Mutating an antibody Fv against a Methylobacterium CPCC domain protein

The starting design is an antibody Fv that sits mostly on loops of the cysteine-rich CPCC domain-containing protein from Methylobacterium. Nobody has measured binding here, so every structure and outcome is a computed prediction.

Target sequence: MSSSPDSQSGESVAVTFRGRGYARLRGTKLSVLICPRCSQRNAPKAADQGYCQWCAYEPSRDDIEPAQAA

Starting design: VH: QVQLVESGGGVVRPGRSLRLSCAASGFTFSDHWMNWVRQAPGKGLEWVAYIMSDGSVTYYRDSVKGRFTISRDDSKNTLYLQMNSLRTEDTAVYYCARSNFIILSPIGFTLVMDVWGLGTTVTVSS VL: DIVMTQSPLSLSVTPGEPASISCRSSQSLLDYDDLNFLDWYLQKPGHSPQLLIYLASNRFSGVPDRFSGSGSGTEYTLKISRVEAEDVGVYYCMQNFEPPLTFGQGTKLEIK

In silico complex, binder last:
């Protein structure tokens, strides 16, 4: 599978959790950028681990939807 | 008039307890994360704890974890800090501070401490 | 914990002249969307702190345009283009990039 333009990595897709929060999904890797529970923005390390550094919430993958246009 | 007013400070010996209160008015208290920030005499600001708007999550600086408990009663628009096992290094003016979202774009935002109380003084001395 | 280091710790400025305060973080405060999670606060003598700048460079409501913030990553600067008597106090940088929230040690600004 091709990676990003700079390294031939695969493309990530913007997703939400039932319309809340914001994350990027690349294959099975989920980076949670904005927590759907508390609305805080994660630092990159916590985002890449898939949980919120502020409230410890781990968003459910069952809630993943494509991000709506801004 | 958005306002925060702290009370409950005093002079106590080490090992004792105090409970601080912060009365909120002029805004919807339940919409906001709340913080305690302290300042030792002649020293800088030191963040102590926050509590999420729904009260379900708290976070503490390491030096107070296990001794202090932040809580809120939204029916009384009041934030609390229960301080147990007080030490001389806990001597400070304690401020409550409201966190508010500032939104620049759909994903560009931050929480800021935009309203602060006047502070209440806690002195721990033998 | 992210350590915030300010310099200078004290400065005296002639009214009408510029002032510059530096803040360094022990790790980057830059997120994936190029936002820098660094705020500036002012504590005037005898008062509680007040917010001046958020996200490194955005002035909070009511803050005069002589205040400006800049920087990215680990290095940030607060500038006052023309210092006025009312600007006296202690300036703090603070990171809200990750818990626990941490302040710099403060920079005392005085008029000489």
């Amino acid at each position: 599978m091709s990676s990003s333009p700079d390294s031939q990595s695969g493309e990530s897709v913007a997703v939400t959790f039932r319309g809340r929060g914001y994350a990027r999904l690349r294959g099975t890797k989920l980076s949670v950028l904005i927590c759907p529970r508390c609305s805080q923005r994660n630092a990159p390390k916590a985002a890449d681990q898939g949980y919120c550094q502020w409230c410890a919430y781990e968003p459910s993958r069952d809630d993943i939807e494509p991000a709506q246009a801004a | 008039q958005v306002q925060l007013v702290e009370s409950g400070g005093g002079v106590v010996r080490p090992g004792r307890s105090l409970r601080l209160s912060c009365a909120a008015s002029g805004f919807t208290f339940s919409d906001h994360w709340m913080n305690w920030v302290r300042q030792a005499p002649g020293k800088g600001l030191e963040w102590v704890a926050y509590i999420m708007s729904d009260g379900s999550v708290t976070y503490y600086r390491d030096s107070v974890k296990g001794r202090f408990t932040i809580s809120r009663d939204d029916s009384k628009n009041t934030l609390y800090l229960q301080m147990n096992s007080l030490r001389t290094e806990d001597t400070a003016v304690y401020y409550c501070a409201r966190s508010n979202f500032i939104i620049l774009s759909p994903i560009g935002f931050t929480l800021v401490m935009d309203v602060w109380g006047l502070g209440t003084t806690v002195t721990v001395s033998s | 914990d992210i350590v915030m280091t300010q310099s200078p710790l004290s400065l005296s400025v002639t009214p009408g002249e510029p002032a510059s305060i530096s803040c360094r973080s022990s790790q980057s405060l830059l997120d994936y969307d190029d936002l820098n999670f660094l705020d500036w606060y002012l504590q005037k003598p005898g008062h509680s702190p007040q917010l001046l700048i958020y996200l490194a460079s955005n002035r909070f409501s009511g803050v005069p345009d002589r205040f400006s913030g800049s920087g990215s990553g680990t290095e940030y600067t607060l500038k006052i283009s023309r210092v006025e008597a009312e600007d006296v106090g202690v300036y703090y940088c603070m990171q809200n990039f990750e818990p626990p929230l941490t302040f710099g040690q403060g920079t005392k600004l005085e008029i000489k």

HC and LC mark the antibody's heavy and light chains, each numbered sequentially, and residues without a chain label belong to the target. CDR-H1 and CDR-H2 meet the target around R37, C38, W54 and C55, while CDR-H3 lies along S39, Q40 and R41. CDR-L1 also reaches R41, and CDR-L3 rests against A43, P44, Q53 and W54. Each candidate is compared with the baseline, meaning the best design so far.

The first candidate is P to D at LC position 99, where the CDR-L3 proline rests on Q53 and W54. Predicted binding is weaker. No reliable pose emerges, but a charged group is probably a poor substitute for a nonpolar ring beside tryptophan, and the loop may also miss proline's rigidity.

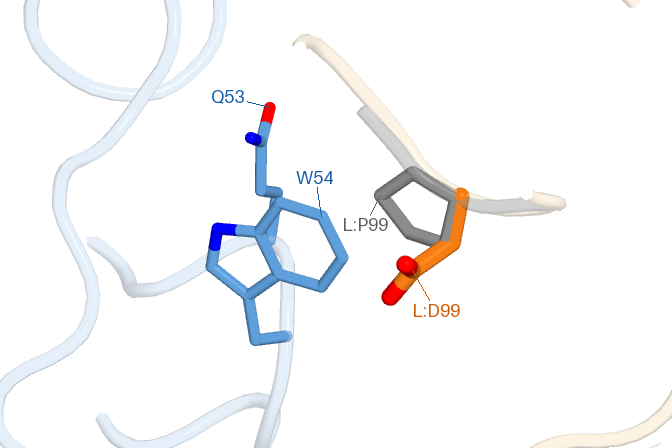
P to D at LC position 99, overlaid on the baseline pose, with the old side chain gray, the new one orange and target Q53 and W54 blue. Each close-up shows one of several predicted models, with close polar atoms joined by dashes; the discussion ignores those that don't recur across predictions.

Next is M to L at HC position 52, a CDR-H2 residue lying against R37 and C38. Predicted binding is essentially unchanged, and the baseline keeps methionine. Leucine only grazes C38 and C55, which suggests that close packing here is not critical.

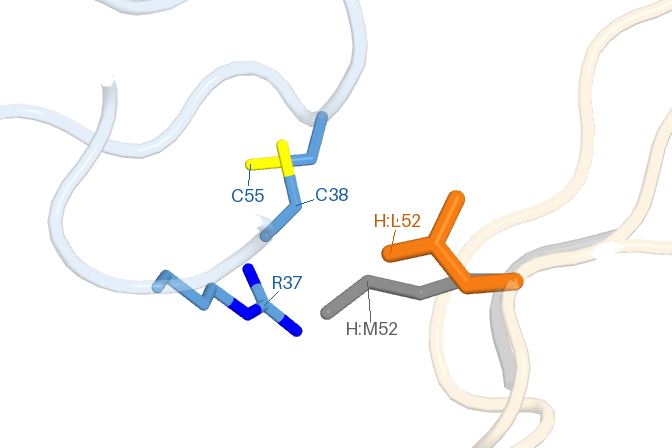
M to L at HC position 52, with target R37, C38 and C55.

In CDR-L1, L to V at LC position 30 shortens a side chain that just brushes P44. This candidate is predicted to bind better and becomes the baseline. Valine has the same marginal contact, so the contacts don't explain the gain.

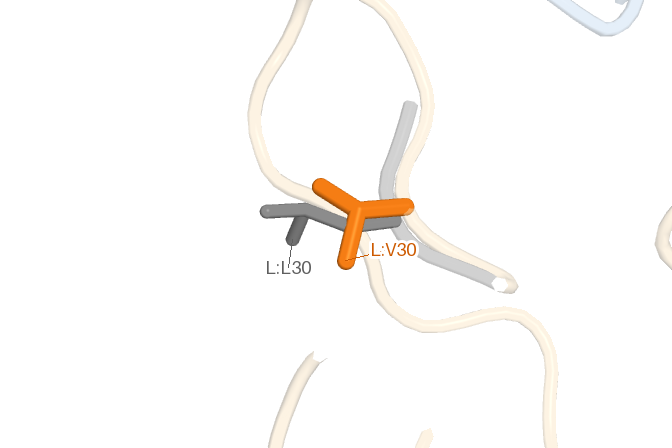
L to V at LC position 30, with no target residue near enough to draw.

Y to F at LC position 32 removes the hydroxyl from a tyrosine that contacts L33, P44, A47 and D48 and hydrogen bonds to D48. The modelled interaction gets weaker. Phenylalanine sits against Y22, L33, I34 and R41, so the hydroxyl seems to be what holds the ring at the target's helix.

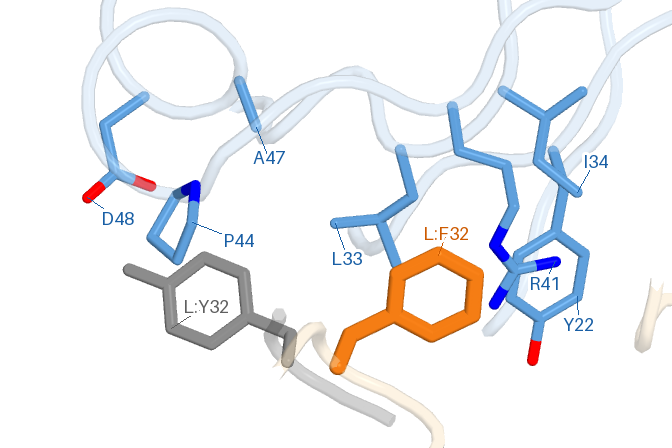
Y to F at LC position 32, with target Y22, L33, I34, R41, P44, A47 and D48.

E to Y at LC position 98 replaces a CDR-L3 glutamate that only skims A43, Q53 and W54. The mutation is strongly disfavored by the calculation. The complex has no dependable pose, and such light contacts don't account for so large an effect.

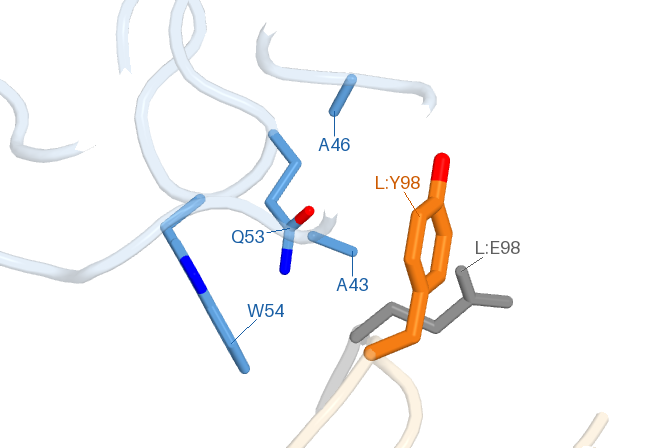
E to Y at LC position 98, with target A43, A46, Q53 and W54.

D to W at LC position 31 changes a CDR-L1 aspartate that forms a salt bridge with R41. It is predicted to weaken binding. Tryptophan lies against L33 and R41, but LC D33 loses its own salt bridge to R41 and LC Y32 lets go of D48. The new packing apparently cannot repay the lost polar interactions.

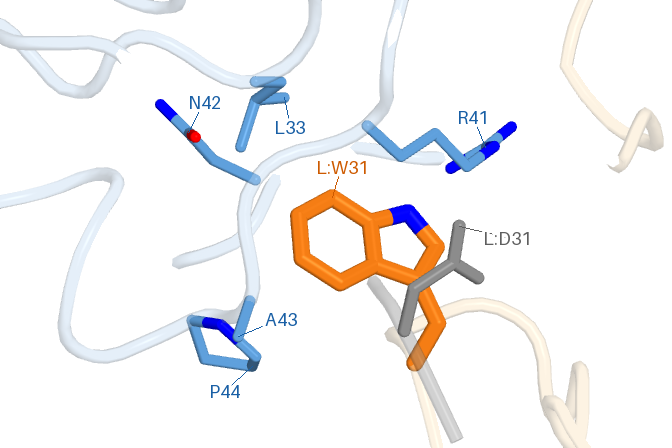
D to W at LC position 31, with target L33, R41, N42, A43 and P44.

L to W at LC position 101 enlarges a CDR-L3 side chain that touches W54. Predicted binding is much weaker. The antibody cannot be placed with confidence, possibly because the space beside W54 fits a leucine but not an indole.

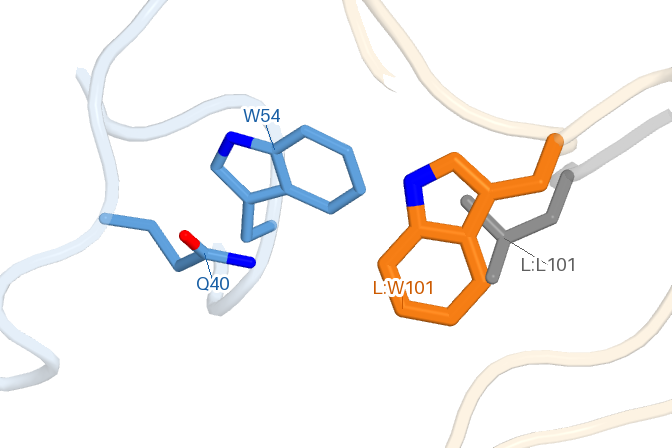
L to W at LC position 101, with target Q40 and W54.

Y to H at HC position 50 alters the CDR-H2 tyrosine that leans on W54 and hydrogen bonds to its backbone. This candidate is predicted to bind far worse. There is no trustworthy pose, but the shorter, more polar histidine probably cannot supply both the reach and the packing.

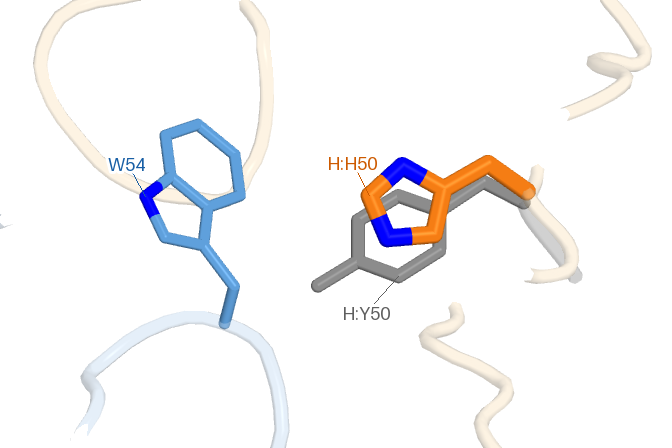
Y to H at HC position 50, with target W54.

In CDR-H3, L to Y at HC position 111 replaces a leucine resting on Q40. The modelled interaction gets stronger, and the mutation joins LC V30 in the baseline. Tyrosine keeps the Q40 contact and hydrogen bonds to the C38 backbone. HC F109 gains a backbone hydrogen bond to R41, while HC F101 leaves S39. The likely benefit is that this loop offers polar groups that leucine cannot pair with.

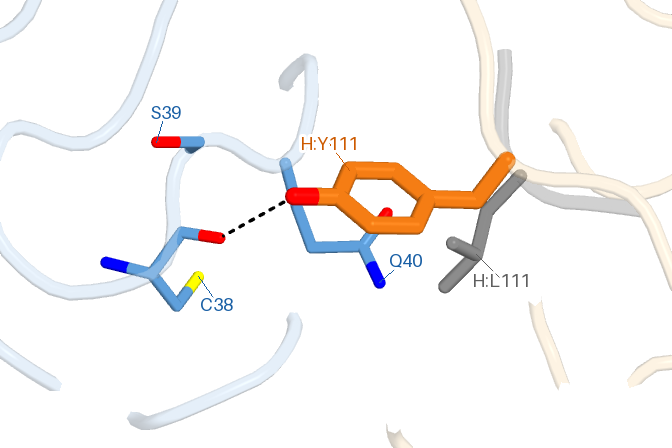
L to Y at HC position 111, with target C38, S39 and Q40.

F to W at LC position 97 enlarges a CDR-L3 residue that covers A43 and P44 and makes a backbone hydrogen bond to Q53. The calculation strongly disfavors it. Tryptophan keeps those contacts, but HC F109 loses its bond to R41 and LC Y32 no longer packs against A47 and D48. The bigger ring may nudge the rest of the interface out of place.

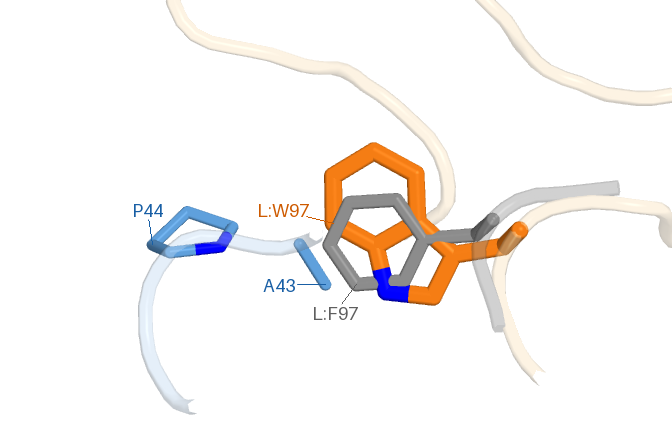
F to W at LC position 97, with target A43 and P44.

S to D at HC position 56 puts an acid where a CDR-H2 serine hydrogen bonds to R37. Predicted binding is much weaker, and no reliable pose is found. An acid beside arginine looks attractive, but it may be repelled by nearby HC D54 or be costly to strip of water.

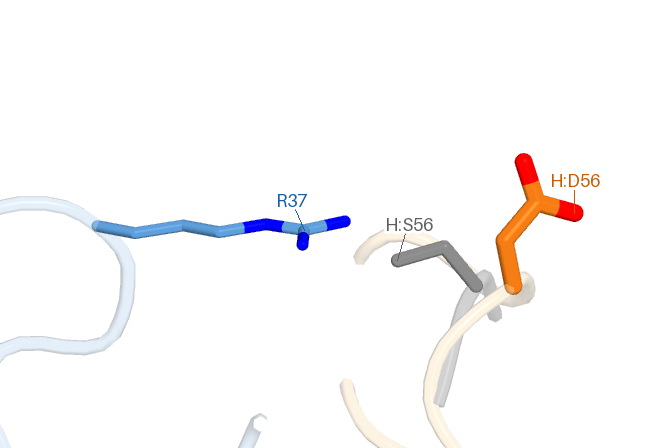
S to D at HC position 56, with target R37.

Y to D at HC position 111 swaps out the tyrosine that contacts Q40 and bonds to the C38 backbone. The modelled interaction gets far weaker. Aspartate hydrogen bonds to Q40, but the packing there and the C38 bond are gone, as are the HC F109 bond to R41 and the LC Y32 contact with A47. A negative charge may be poorly tolerated against this loop.

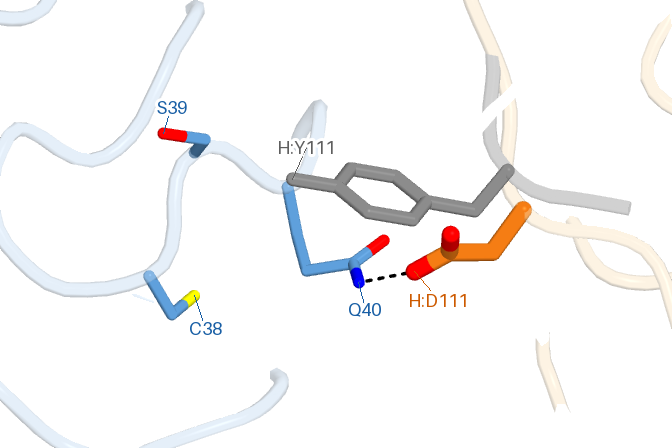
Y to D at HC position 111, with target C38, S39 and Q40.

Y to N at HC position 111 starts from the same tyrosine, with its C38 and Q40 contacts. The candidate is predicted to bind about as well, and tyrosine stays. Asparagine both hydrogen bonds to Q40 and packs against it. Taken with leucine and aspartate, this suggests that neutral hydrogen bonding plus packing matters more than an aromatic ring.

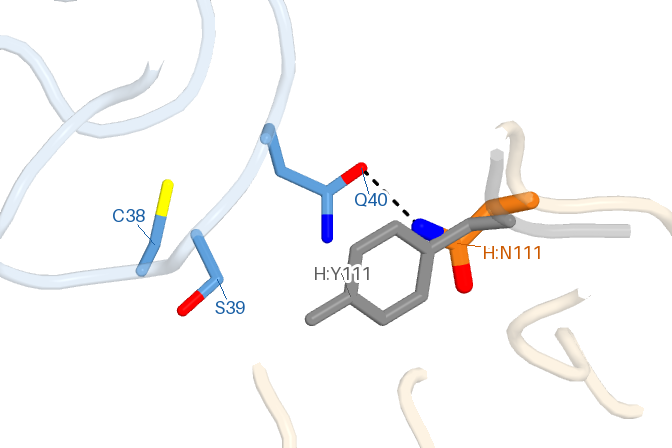
Y to N at HC position 111, with target C38, S39 and Q40.

W to M at HC position 33 replaces the CDR-H1 tryptophan that spans C38, Q40 and W54. It is predicted to weaken binding greatly. The pose is uncertain, but a thin, flexible side chain probably cannot bridge these target loops as the broad indole does.

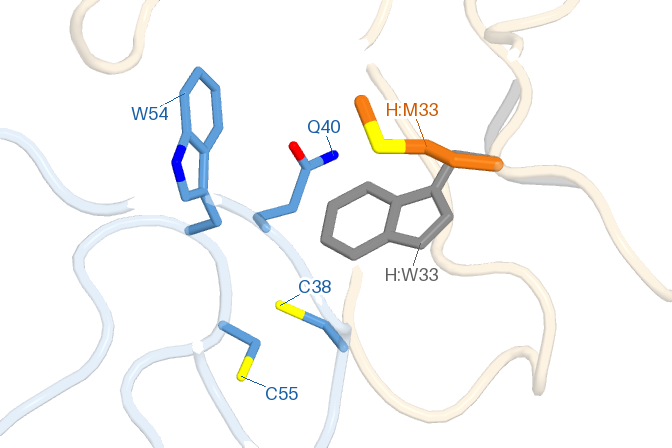
W to M at HC position 33, with target C38, Q40, W54 and C55.

G to I at HC position 108 adds a side chain where CDR-H3 makes only glancing contact with R41. Predicted binding is stronger, so the baseline takes the isoleucine. It too hardly reaches R41, but HC M52 gains C55 and HC F101 returns to S39, while HC F109 stops packing against R41. The effect looks indirect, perhaps through a change in loop shape.

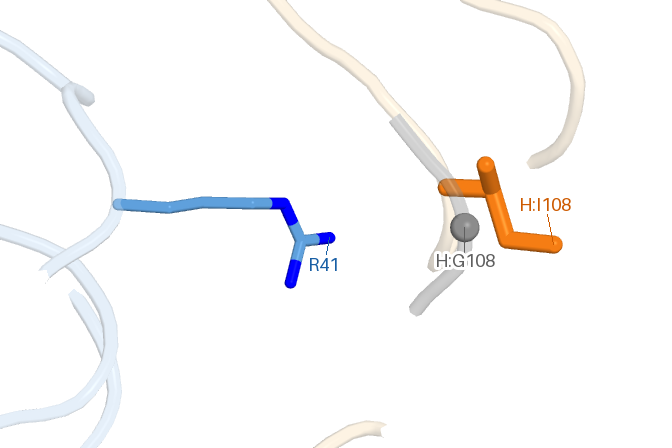
G to I at HC position 108, with target R41.

W to P at HC position 33 exchanges the tryptophan lying across C38, Q40 and W54 for proline. This candidate is predicted to bind much worse, with no convincing placement on the target. Like methionine, proline lacks the wide flat surface, which is the likely cause, and it may also distort the backbone.

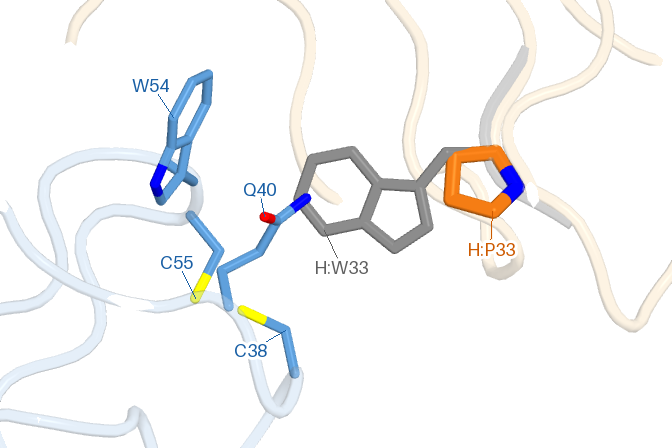
W to P at HC position 33, overlaid on the baseline pose, with target C38, Q40, W54 and C55.

D to L at LC position 31 puts a nonpolar side chain in place of the aspartate paired with R41. The modelled interaction gets much weaker. Leucine settles against P44, LC Y32 trades P44 for R41, and HC F109 packs against R41 again. HC Y111 loses its C38 bond and HC F101 loses S39. As with tryptophan, removing the salt bridge seems to unsettle contacts beyond this position.

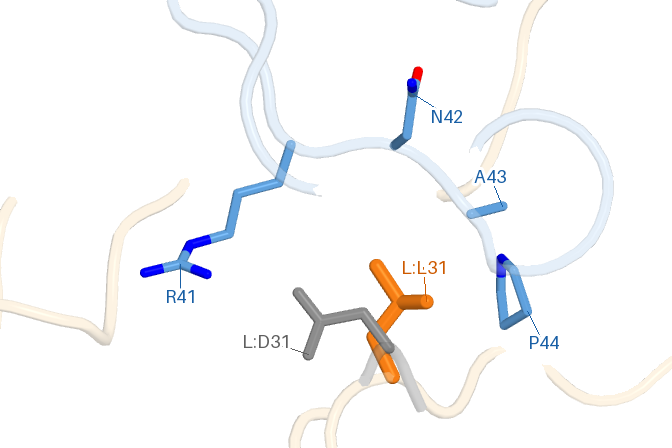
D to L at LC position 31, with target R41, N42, A43 and P44.

The best design overall carries L to V at LC position 30, L to Y at HC position 111 and G to I at HC position 108. It is predicted to bind far better than the start, with a confidently modelled interface that also includes a salt bridge from HC D54 to R37 and packing of LC L35 against R41.

Final design: VH: QVQLVESGGGVVRPGRSLRLSCAASGFTFSDHWMNWVRQAPGKGLEWVAYIMSDGSVTYYRDSVKGRFTISRDDSKNTLYLQMNSLRTEDTAVYYCARSNFIILSPIIFTYVMDVWGLGTTVTVSS VL: DIVMTQSPLSLSVTPGEPASISCRSSQSLVDYDDLNFLDWYLQKPGHSPQLLIYLASNRFSGVPDRFSGSGSGTEYTLKISRVEAEDVGVYYCMQNFEPPLTFGQGTKLEIK

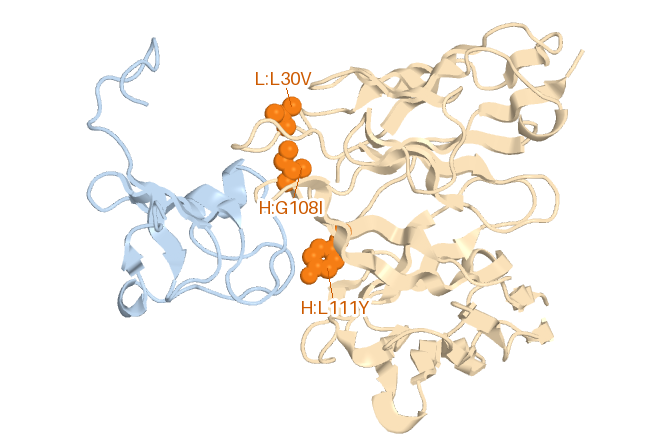
The whole final complex, with the target pale blue, the antibody pale orange and the side chains that differ from the start as orange spheres.

Against this target, the predictions favor acids at R41, supplied by LC D31 and LC D33, although only the former is tested directly. They favor a tyrosine at LC position 32 to reach D48, and a fitted aromatic and nonpolar surround for W54 made of HC W33, HC Y50, LC P99 and LC L101. Beside Q40, HC position 111 does best with a neutral hydrogen bonding side chain, either tyrosine or asparagine. Valine at LC position 30 and isoleucine at HC position 108 are also favored, apparently indirectly. The predictions argue against adding aspartate at HC positions 56 and 111 or LC position 99, putting tryptophan at LC positions 97 and 101, trading LC E98 for tyrosine, shrinking HC W33 or HC Y50, and giving up the charge on LC D31.